# A helical minibinder against an MGMT family protein

## The starting design

The starting design is an 88-residue minibinder that lays its first and third helices against an MGMT family protein from Bacillota. All structures and binding effects described here are predicted by computation, and none has been measured.

Target sequence: MEPKNPSEPSFAQRVEEALLQVPPGRVVTYGGLALLAGRPRAARAVGMLMARNPYGELLPCHRVVSASGELSSRSFRQEQARRLRAEGVEVVDFHVDLSRYGWDGRSRS

Starting binder sequence: AKEILRKVFQVIADIAKLYRAGKLTIKFLHRLQKRAKRLRKELRKIMKENAGEGPSEEEEEVLSFINRFLRFLPAFIPTYEQDVRAAQ

The predicted pose of the binder on its target:
């Protein structure tokens, strides 16, 4: 039995853990990640965390899109589209249909 | 502290390189996790030995990053393992 209580994860760590759960071929919104990480109004802070990602490709930031399904950064969106398409996600005019590819936070399969 | 941080970034870079090459194994991830834990122990020892006054701001920032990375790896490993099995 372990009485020790480890340090609580930071908001950044909760965002990372939630994003790692998004399976290949699915996407999540910045707002959806903020909600999953426990700060539902912090979508902008999620965007800043993605921009400052120290883990490169190990954290799947390419699976994060806007609330409308638009790919986010003009400088990143071509690479983002390439990676999403490699996972079987249809990307049209840098836009993803959230009704088809949105992840609901339930299951990795 | 700077040298230890550089070594932690090298661990991350090594993982990322193997990931891109499709050669990253769970065994290697566990090996690199162990290396990161040893680097954390090394930093803590240095911080304990420095004047006995407690750590500098730089040392605290490096320790915080190492702790963040060591929480990231246990979350990454099972999802990566699951994705690899699903691709087979």
């Amino acid at each position: 039995m372990e009485p020790k209580n480890p340090s609580e994860p930071s908001f950044a760590q909760r965002v990372e853990e939630a994003l790692l759960q998004v399976p290949p071929g699915r996407v999540v919104t910045y707002g959806g990640l903020a909600l999953l990480a426990g700060r539902p109004r912090a979508a902008r802070a999620v965007g800043m965390l993605m921009a400052r990602n120290p883990y490169g490709e190990l954290l799947p930031c390419h699976r994060v899109v806007s609330a409308s399904g638009e790919l986010s950064s003009r400088s990143f969106r071509q690479e983002q589209a390439r990676r999403l398409r490699a996972e079987g996600v249809e990307v049209v005019d840098f836009h993803v249909d959230l009704s088809r590819y949105g992840w609901d936070g339930r299951s990795r399969s | 502290a700077k040298e230890i941080l550089r070594k932690v970034f090298q661990v991350i870079a090594d993982i990322a390189k193997l990931y891109r090459a499709g050669k990253l194994t769970i065994k290697f991830l566990h090996r690199l996790q162990k290396r990161a834990k040893r680097l954390r122990k090394e930093l803590r020892k240095i911080m304990k030995e420095n004047a006995g006054e407690g750590p500098s701001e730089e040392e605290e920032e490096v320790l915080s990053f190492i702790n963040r990375f060591l929480r990231f790896l246990p979350a990454f490993i099972p999802t990566y393992e699951q994705d690899v099995r699903a691709a087979q």

The target presents a helix carrying Q13, E16, E17 and L20, beside a loop carrying P54, Y55, E57, L58 and L59. Binder helix 1 lies along that loop, while helix 3 spans both elements and reaches target R108. Each mutant is made from the best design so far, called the reference, and compared with it. Mutations always refer to the binder.

## Contacts along helices 1 and 3

The first mutant combines R71Q, F72W and D83E. In the reference, R71 lies against target P9 and hydrogen-bonds to Q13 and the S7 backbone, F72 nestles among target L20, Y55, L58 and L59, and D83 touches target P24 and pairs with R108. In terms of predicted binding, the mutant is a large step backward. It has no reliable placement on the target, and the loss cannot be divided among the mutations from this result.

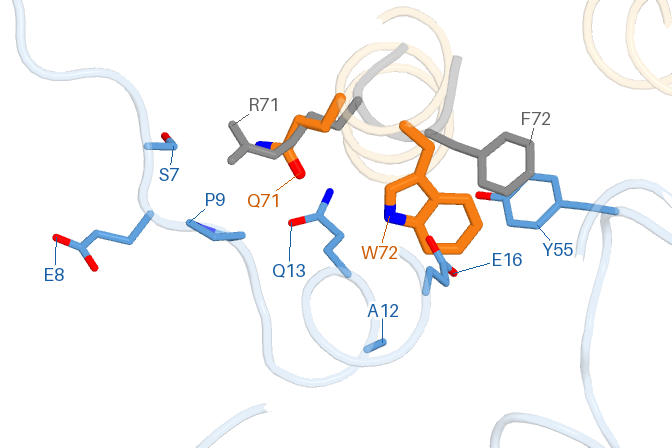
F72W and R71Q laid onto the reference pose near target S7, P9, Q13 and Y55, with old side chains in gray, new ones in orange and target residues in blue. The close-ups each come from a single predicted structure, whose polar contacts are dashed; some don't hold up in repeat predictions, and the text doesn't count them.

The next mutant carries I15L, R68F and D83I. I15 rests on target L58, R68 touches target P54 and forms a salt bridge with E16, and D83 pairs with target R108. Against the reference, computed binding is far worse. No dependable pose emerges. Hydrophobic side chains cannot form either salt bridge, which may contribute.

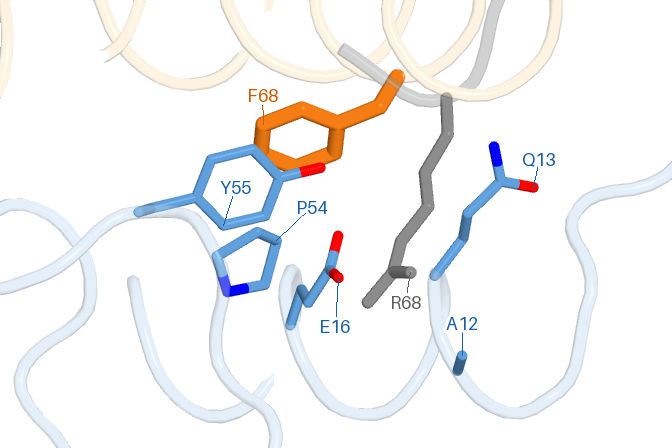
R68F laid onto the reference pose, with target Q13, E16, P54 and Y55.

I12R, Y19T and N67H replace residues that meet target Y55, lie across target E57 and L58, and graze target Q13, respectively. Introducing them is predicted to lower binding sharply. The binder's position becomes uncertain. A charge at a hydrophobic contact and the loss of an aromatic ring are both plausible causes.

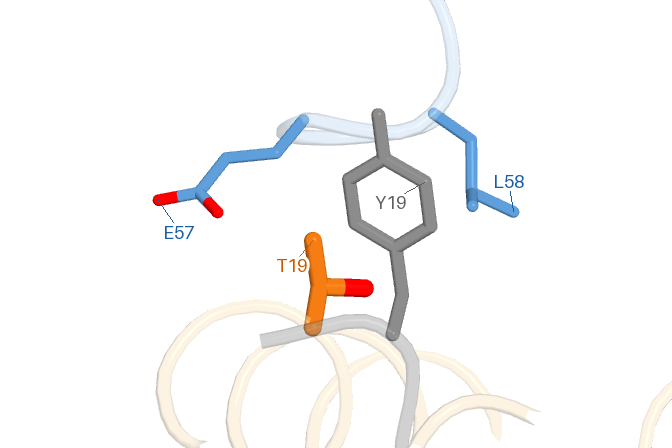
Y19T with target E57 and L58.

## Around target E57 and L58

I15Q alters only the isoleucine that rests on target L58. In the model, it likely disfavors complex formation. Glutamine still reaches L58, but its polar amide is presumably a poorer partner for leucine than a branched hydrocarbon is.

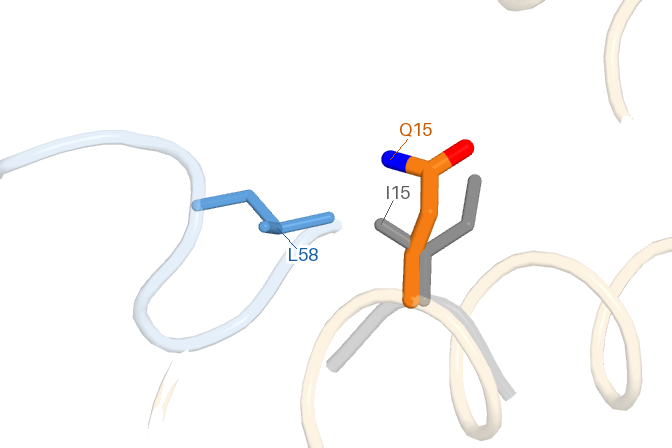
I15Q with target L58.

F72Y adds a hydroxyl to the ring seated among target L20, Y55, L58 and L59. The mutation compromises predicted affinity. Tyrosine touches and hydrogen-bonds to target E16 and retains L20, Y55 and L59, but leaves L58 as the pose shifts. Binder F65 gains contact with target Y55, and R68 with Q13 and Y55, while binder I15 and Y19 lose target L58 and R71 loses its bond to the S7 backbone. Accommodating the hydroxyl seems to cost more packing than the new bond repays.

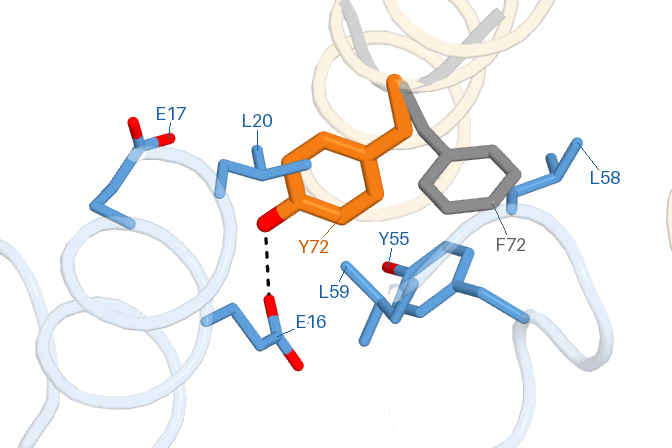
F72Y with the old binder laid onto the new pose, beside target E16, L20, Y55, L58 and L59.

I15M, Y19V and F69R together alter the side chains covering target L58, E57 and Y55. For predicted binding, this is a major setback from the reference. The model cannot settle on a bound arrangement. Two aromatic rings are removed from the target's loop, and a charge is placed beside Y55, either of which could matter.

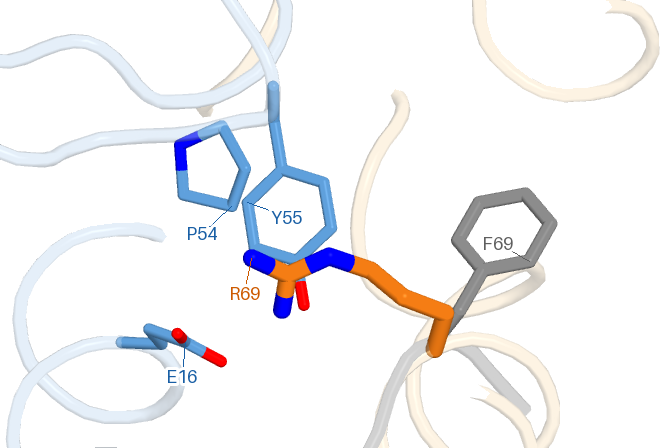
F69R laid onto the reference pose, with target E16, P54 and Y55.

Y19D replaces the tyrosine lying across target E57 and L58. The mutant is computed to be far worse than the reference. Aspartate loses the L58 contact and brings a negative charge close to E57. Binder R20 gains a salt bridge with E57, apparently too little to offset the repulsion and lost packing.

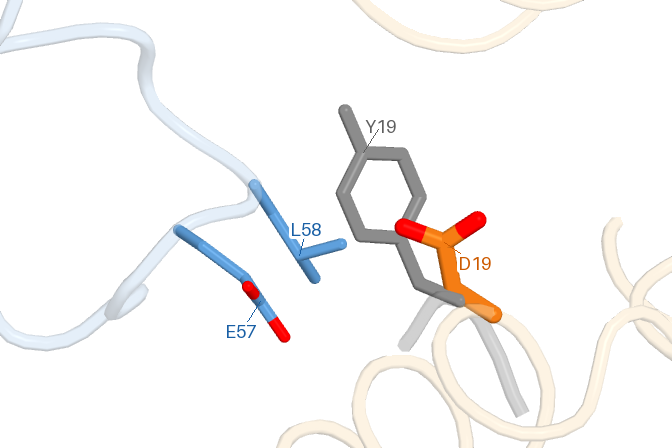
Y19D with target E57 and L58.

Another mutant joins Y19V, F76P and Q82L. Y19 covers target E57 and L58, F76 lies against target L20 and L58, and Q82 touches and hydrogen-bonds to target R108. Introducing these mutations is expected to reduce binding greatly. No trustworthy pose is found. Both rings are lost and proline may distort helix 3, although no single cause is isolated.

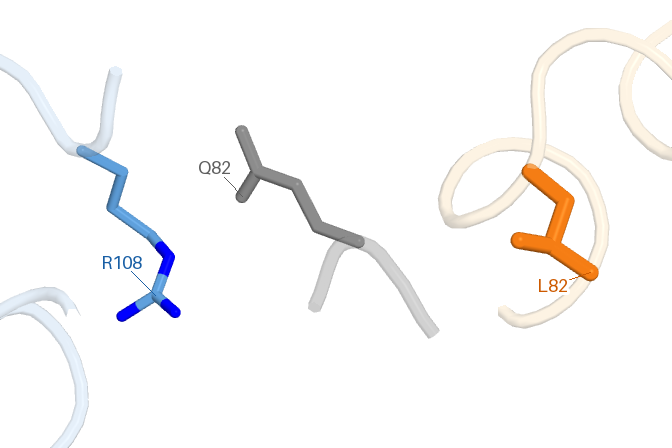
Q82L laid onto the reference pose, with target R108.

F76H changes only the ring that bridges target L20 and L58. By prediction, it strongly disfavors complex formation. The binder no longer docks in a well-defined way. Histidine is smaller and more polar than phenylalanine, and probably suits a pair of leucines poorly.

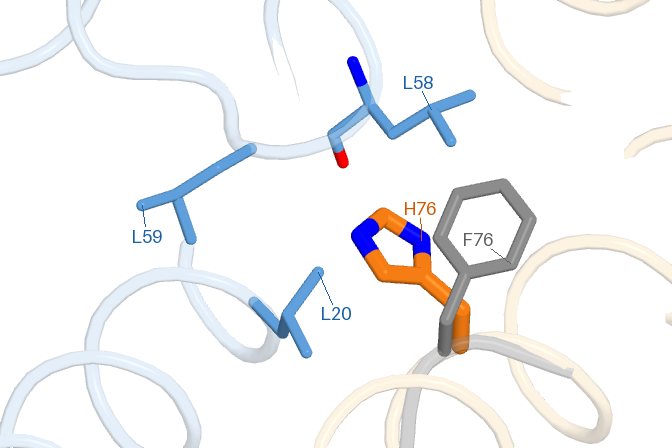
F76H laid onto the reference pose, with target L20, L58 and L59.

## Target L20 and the surrounding surface

F9K, K34R and T79V combine two positions that make no lasting target contact with a threonine that touches target L20 and R108. The mutations leave predicted affinity about the same, and the reference is retained. K9 and R34 remain uninvolved, V79 keeps only L20, and binder Q82 stops packing against target R108. This peripheral packing appears dispensable, unless opposing effects cancel.

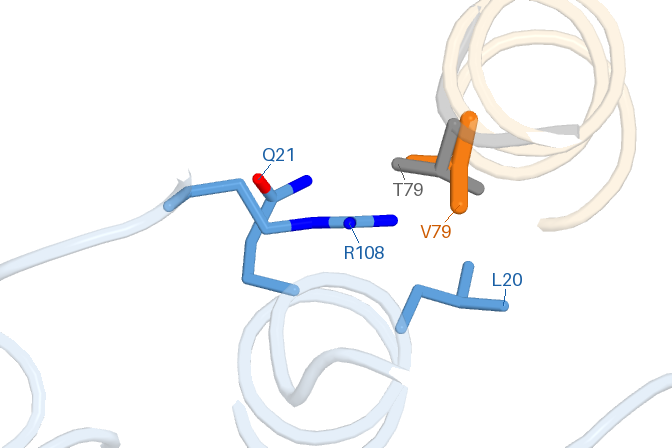
T79V with target L20, Q21 and R108.

F72W, on its own, enlarges the ring enclosed by target L20, Y55, L58 and L59. In terms of computed binding, it falls far behind the reference. There is no reliable pose. Taken with F72Y, this suggests a site that fits phenylalanine closely and has little room for additions. This mutation could by itself account for the first mutant's loss.

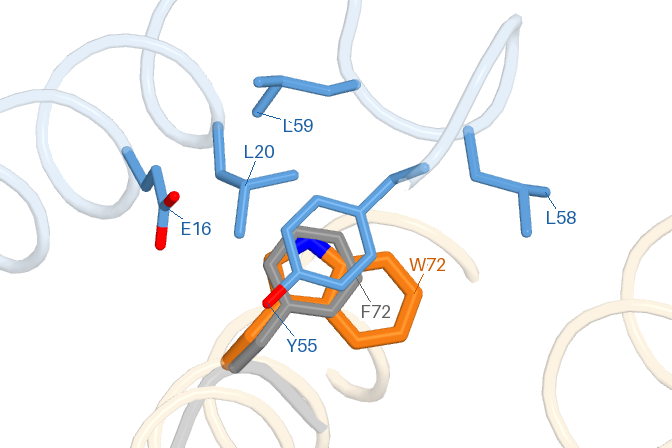
F72W with target E16, L20, Y55, L58 and L59.

R71D reverses the charge of the residue that touches target P9 and bonds to Q13 and the S7 backbone. Relative to the reference, predicted binding is much poorer. Aspartate keeps only a contact with Q13. It is probably too short to cover P9, and its charge may be unwelcome near target E16 and E17.

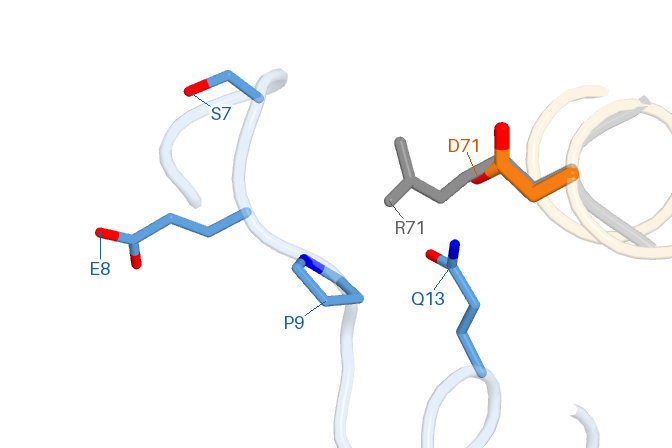
R71D with target S7, E8, P9 and Q13.

F69Y, F72W and D83M alter the ring against target Y55, the central phenylalanine beside it, and the partner of target R108. Introducing them is predicted to lower binding steeply. The bound position is again unresolved. Because F72W alone does the same, little can be learned about the other two mutations.

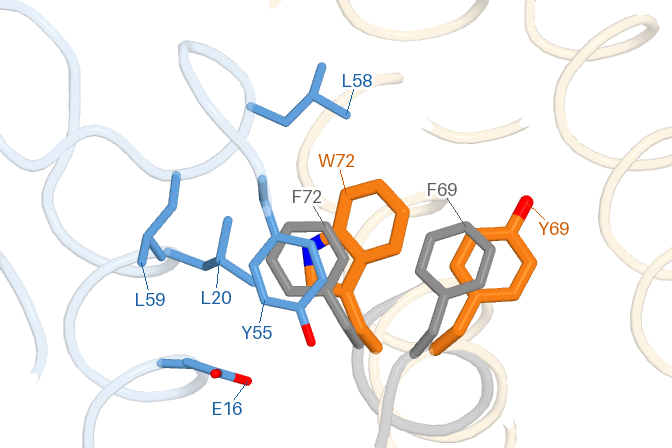
F72W and F69Y laid onto the reference pose, with target E16, L20, Y55, L58 and L59.

R20Y replaces an arginine that lies against target E57. The model suggests that it heavily disfavors complex formation. Tyrosine keeps the contact and adds a hydrogen bond to E57, so the contacts do not explain the size of the loss. Removing a positive charge beside the glutamate is one possibility.

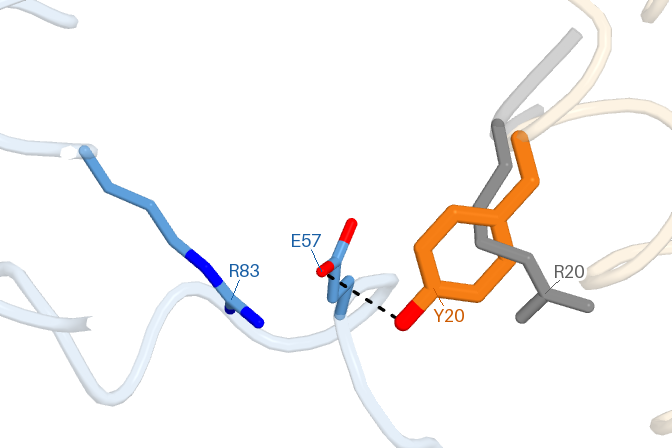
R20Y with target E57 and R83.

F76Y adds a hydroxyl to the ring between target L20 and L58. The mutation weakens predicted affinity, though less than F76H does. Tyrosine retains both leucines, and binder R20 gains a salt bridge with target E57, but binder Y19 loses target L58. Both substitutions point to a preference for a wholly nonpolar ring at position 76.

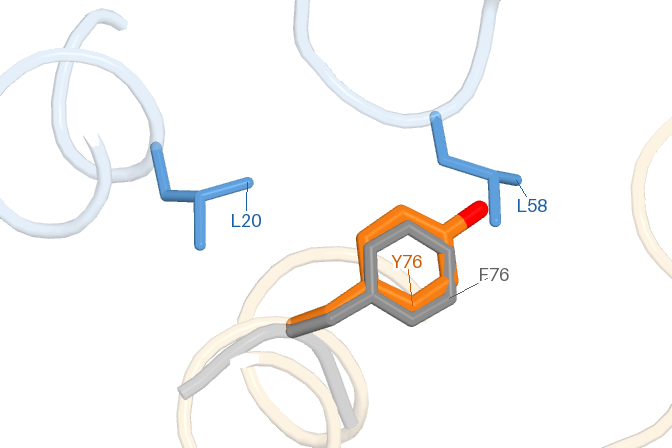
F76Y with target L20 and L58.

## The middle of helix 3

P78R replaces a proline in helix 3 that has no steady contact with the target. In terms of predicted binding, it is an improvement, and this mutant becomes the reference. Arginine makes no steady contact either, and binder Q82 loses its packing against target R108, so the contacts do not account for the gain. Removing proline may steady the helix by restoring a backbone hydrogen bond, and a positive charge may suit the acidic target surface nearby.

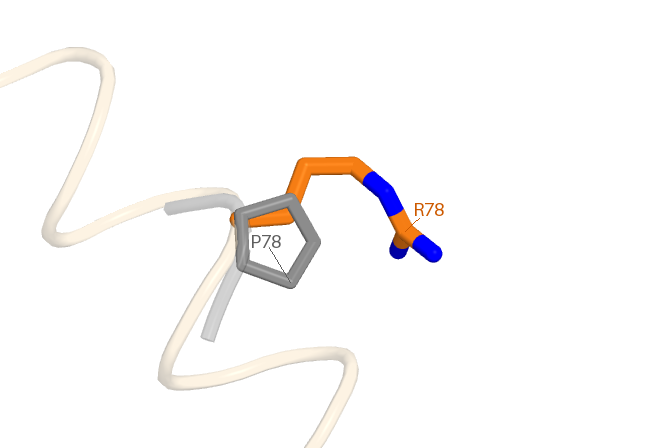
P78R, with no target residue close enough to be drawn.

On this background, N67I, F69W and T79Y replace residues that brush target Q13, lie against target Y55, and touch target L20 and R108, respectively. Computed binding is far worse than for the new reference. I67 has no lasting contact, W69 reaches target Y55 and L58, and Y79 meets target L20 and P60. Meanwhile, binder I12 loses target Y55, and R71 loses target P9 and its bond to the S7 backbone. The larger rings may displace neighboring contacts, but their separate effects are unknown.

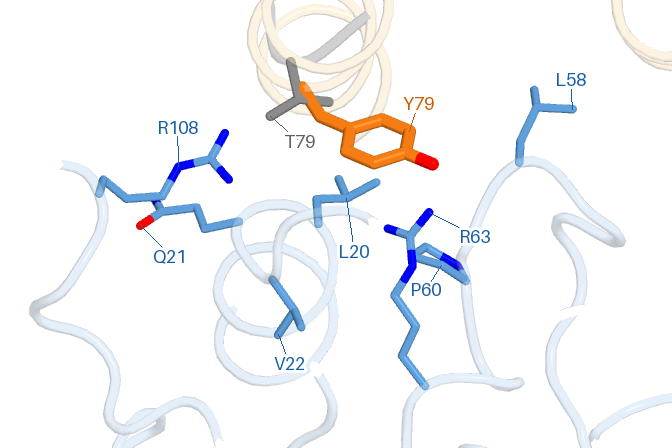
T79Y with target L20, Q21, L58, P60 and R108.

K27R, R71Y and P74K are also made on the P78R background. K27 and P74 have no steady target contact, while R71 touches target P9 and Q13 and bonds to the S7 backbone. Introducing these mutations is predicted to raise binding, and all are carried forward. R27 and K74 make no lasting contact. Y71 gives up the S7 bond, lies across target P9, Q13 and E17, and hydrogen-bonds to E17. Binder R78 gains a salt bridge with target E17 and binder A16 meets target L58, while binder R20 and T79 lose their packing against target E57 and L20, respectively.

Unlike aspartate, tyrosine at position 71 can cover P9 without adding a negative charge, and removing another proline may further steady helix 3. Either could help, and no mutation can be credited individually.

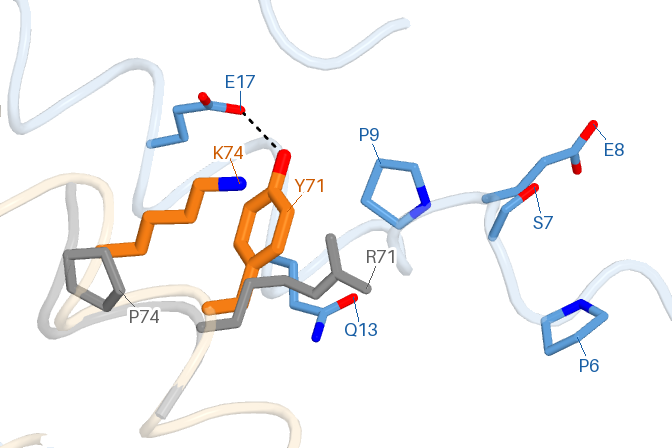
R71Y and P74K with target S7, P9, Q13 and E17.

## The whole interface

The best design carries K27R, R71Y, P74K and P78R. Its predicted binding is far better than that of the starting design, and its interface is modelled with confidence.

Final binder sequence: AKEILRKVFQVIADIAKLYRAGKLTIRFLHRLQKRAKRLRKELRKIMKENAGEGPSEEEEEVLSFINRFLYFLKAFIRTYEQDVRAAQ

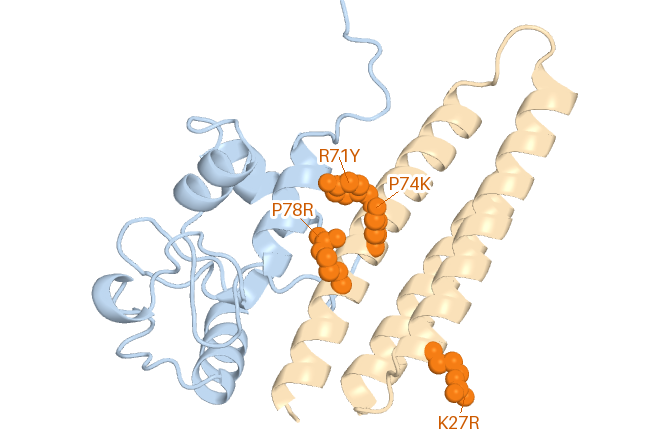
The whole final complex, with the target in pale blue, the binder in pale orange and side chains that differ from the start as orange spheres.

The predictions favor a closely fitted hydrophobic center. Binder F72 sits among target L20, Y55, L58 and L59, and F76 bridges L20 and L58, with phenylalanine preferred over every alternative tried at both positions. Binder I15 and Y19 cover target L58, favoring a nonpolar side chain at 15 and an uncharged ring at 19. Binder A16 also meets L58, I12 and F69 cover target Y55, and F65 rests on target P54, although these positions are not tested individually.

Around that center, the predictions favor complementary charges. Binder R20, R68 and R78 pair with target E57, E16 and E17, respectively, and binder D83 pairs with target R108. The best design also has tyrosine at 71, spanning target P9 to E17, and basic residues in place of the prolines at 74 and 78. The changes to avoid are a larger ring at 72, polar groups at 15, 72 or 76, acidic residues at 19 or 71, and tyrosine in place of arginine at 20. An added hydrogen bond is not in itself a predicted gain against this target, particularly when it comes at the expense of packing around target L58.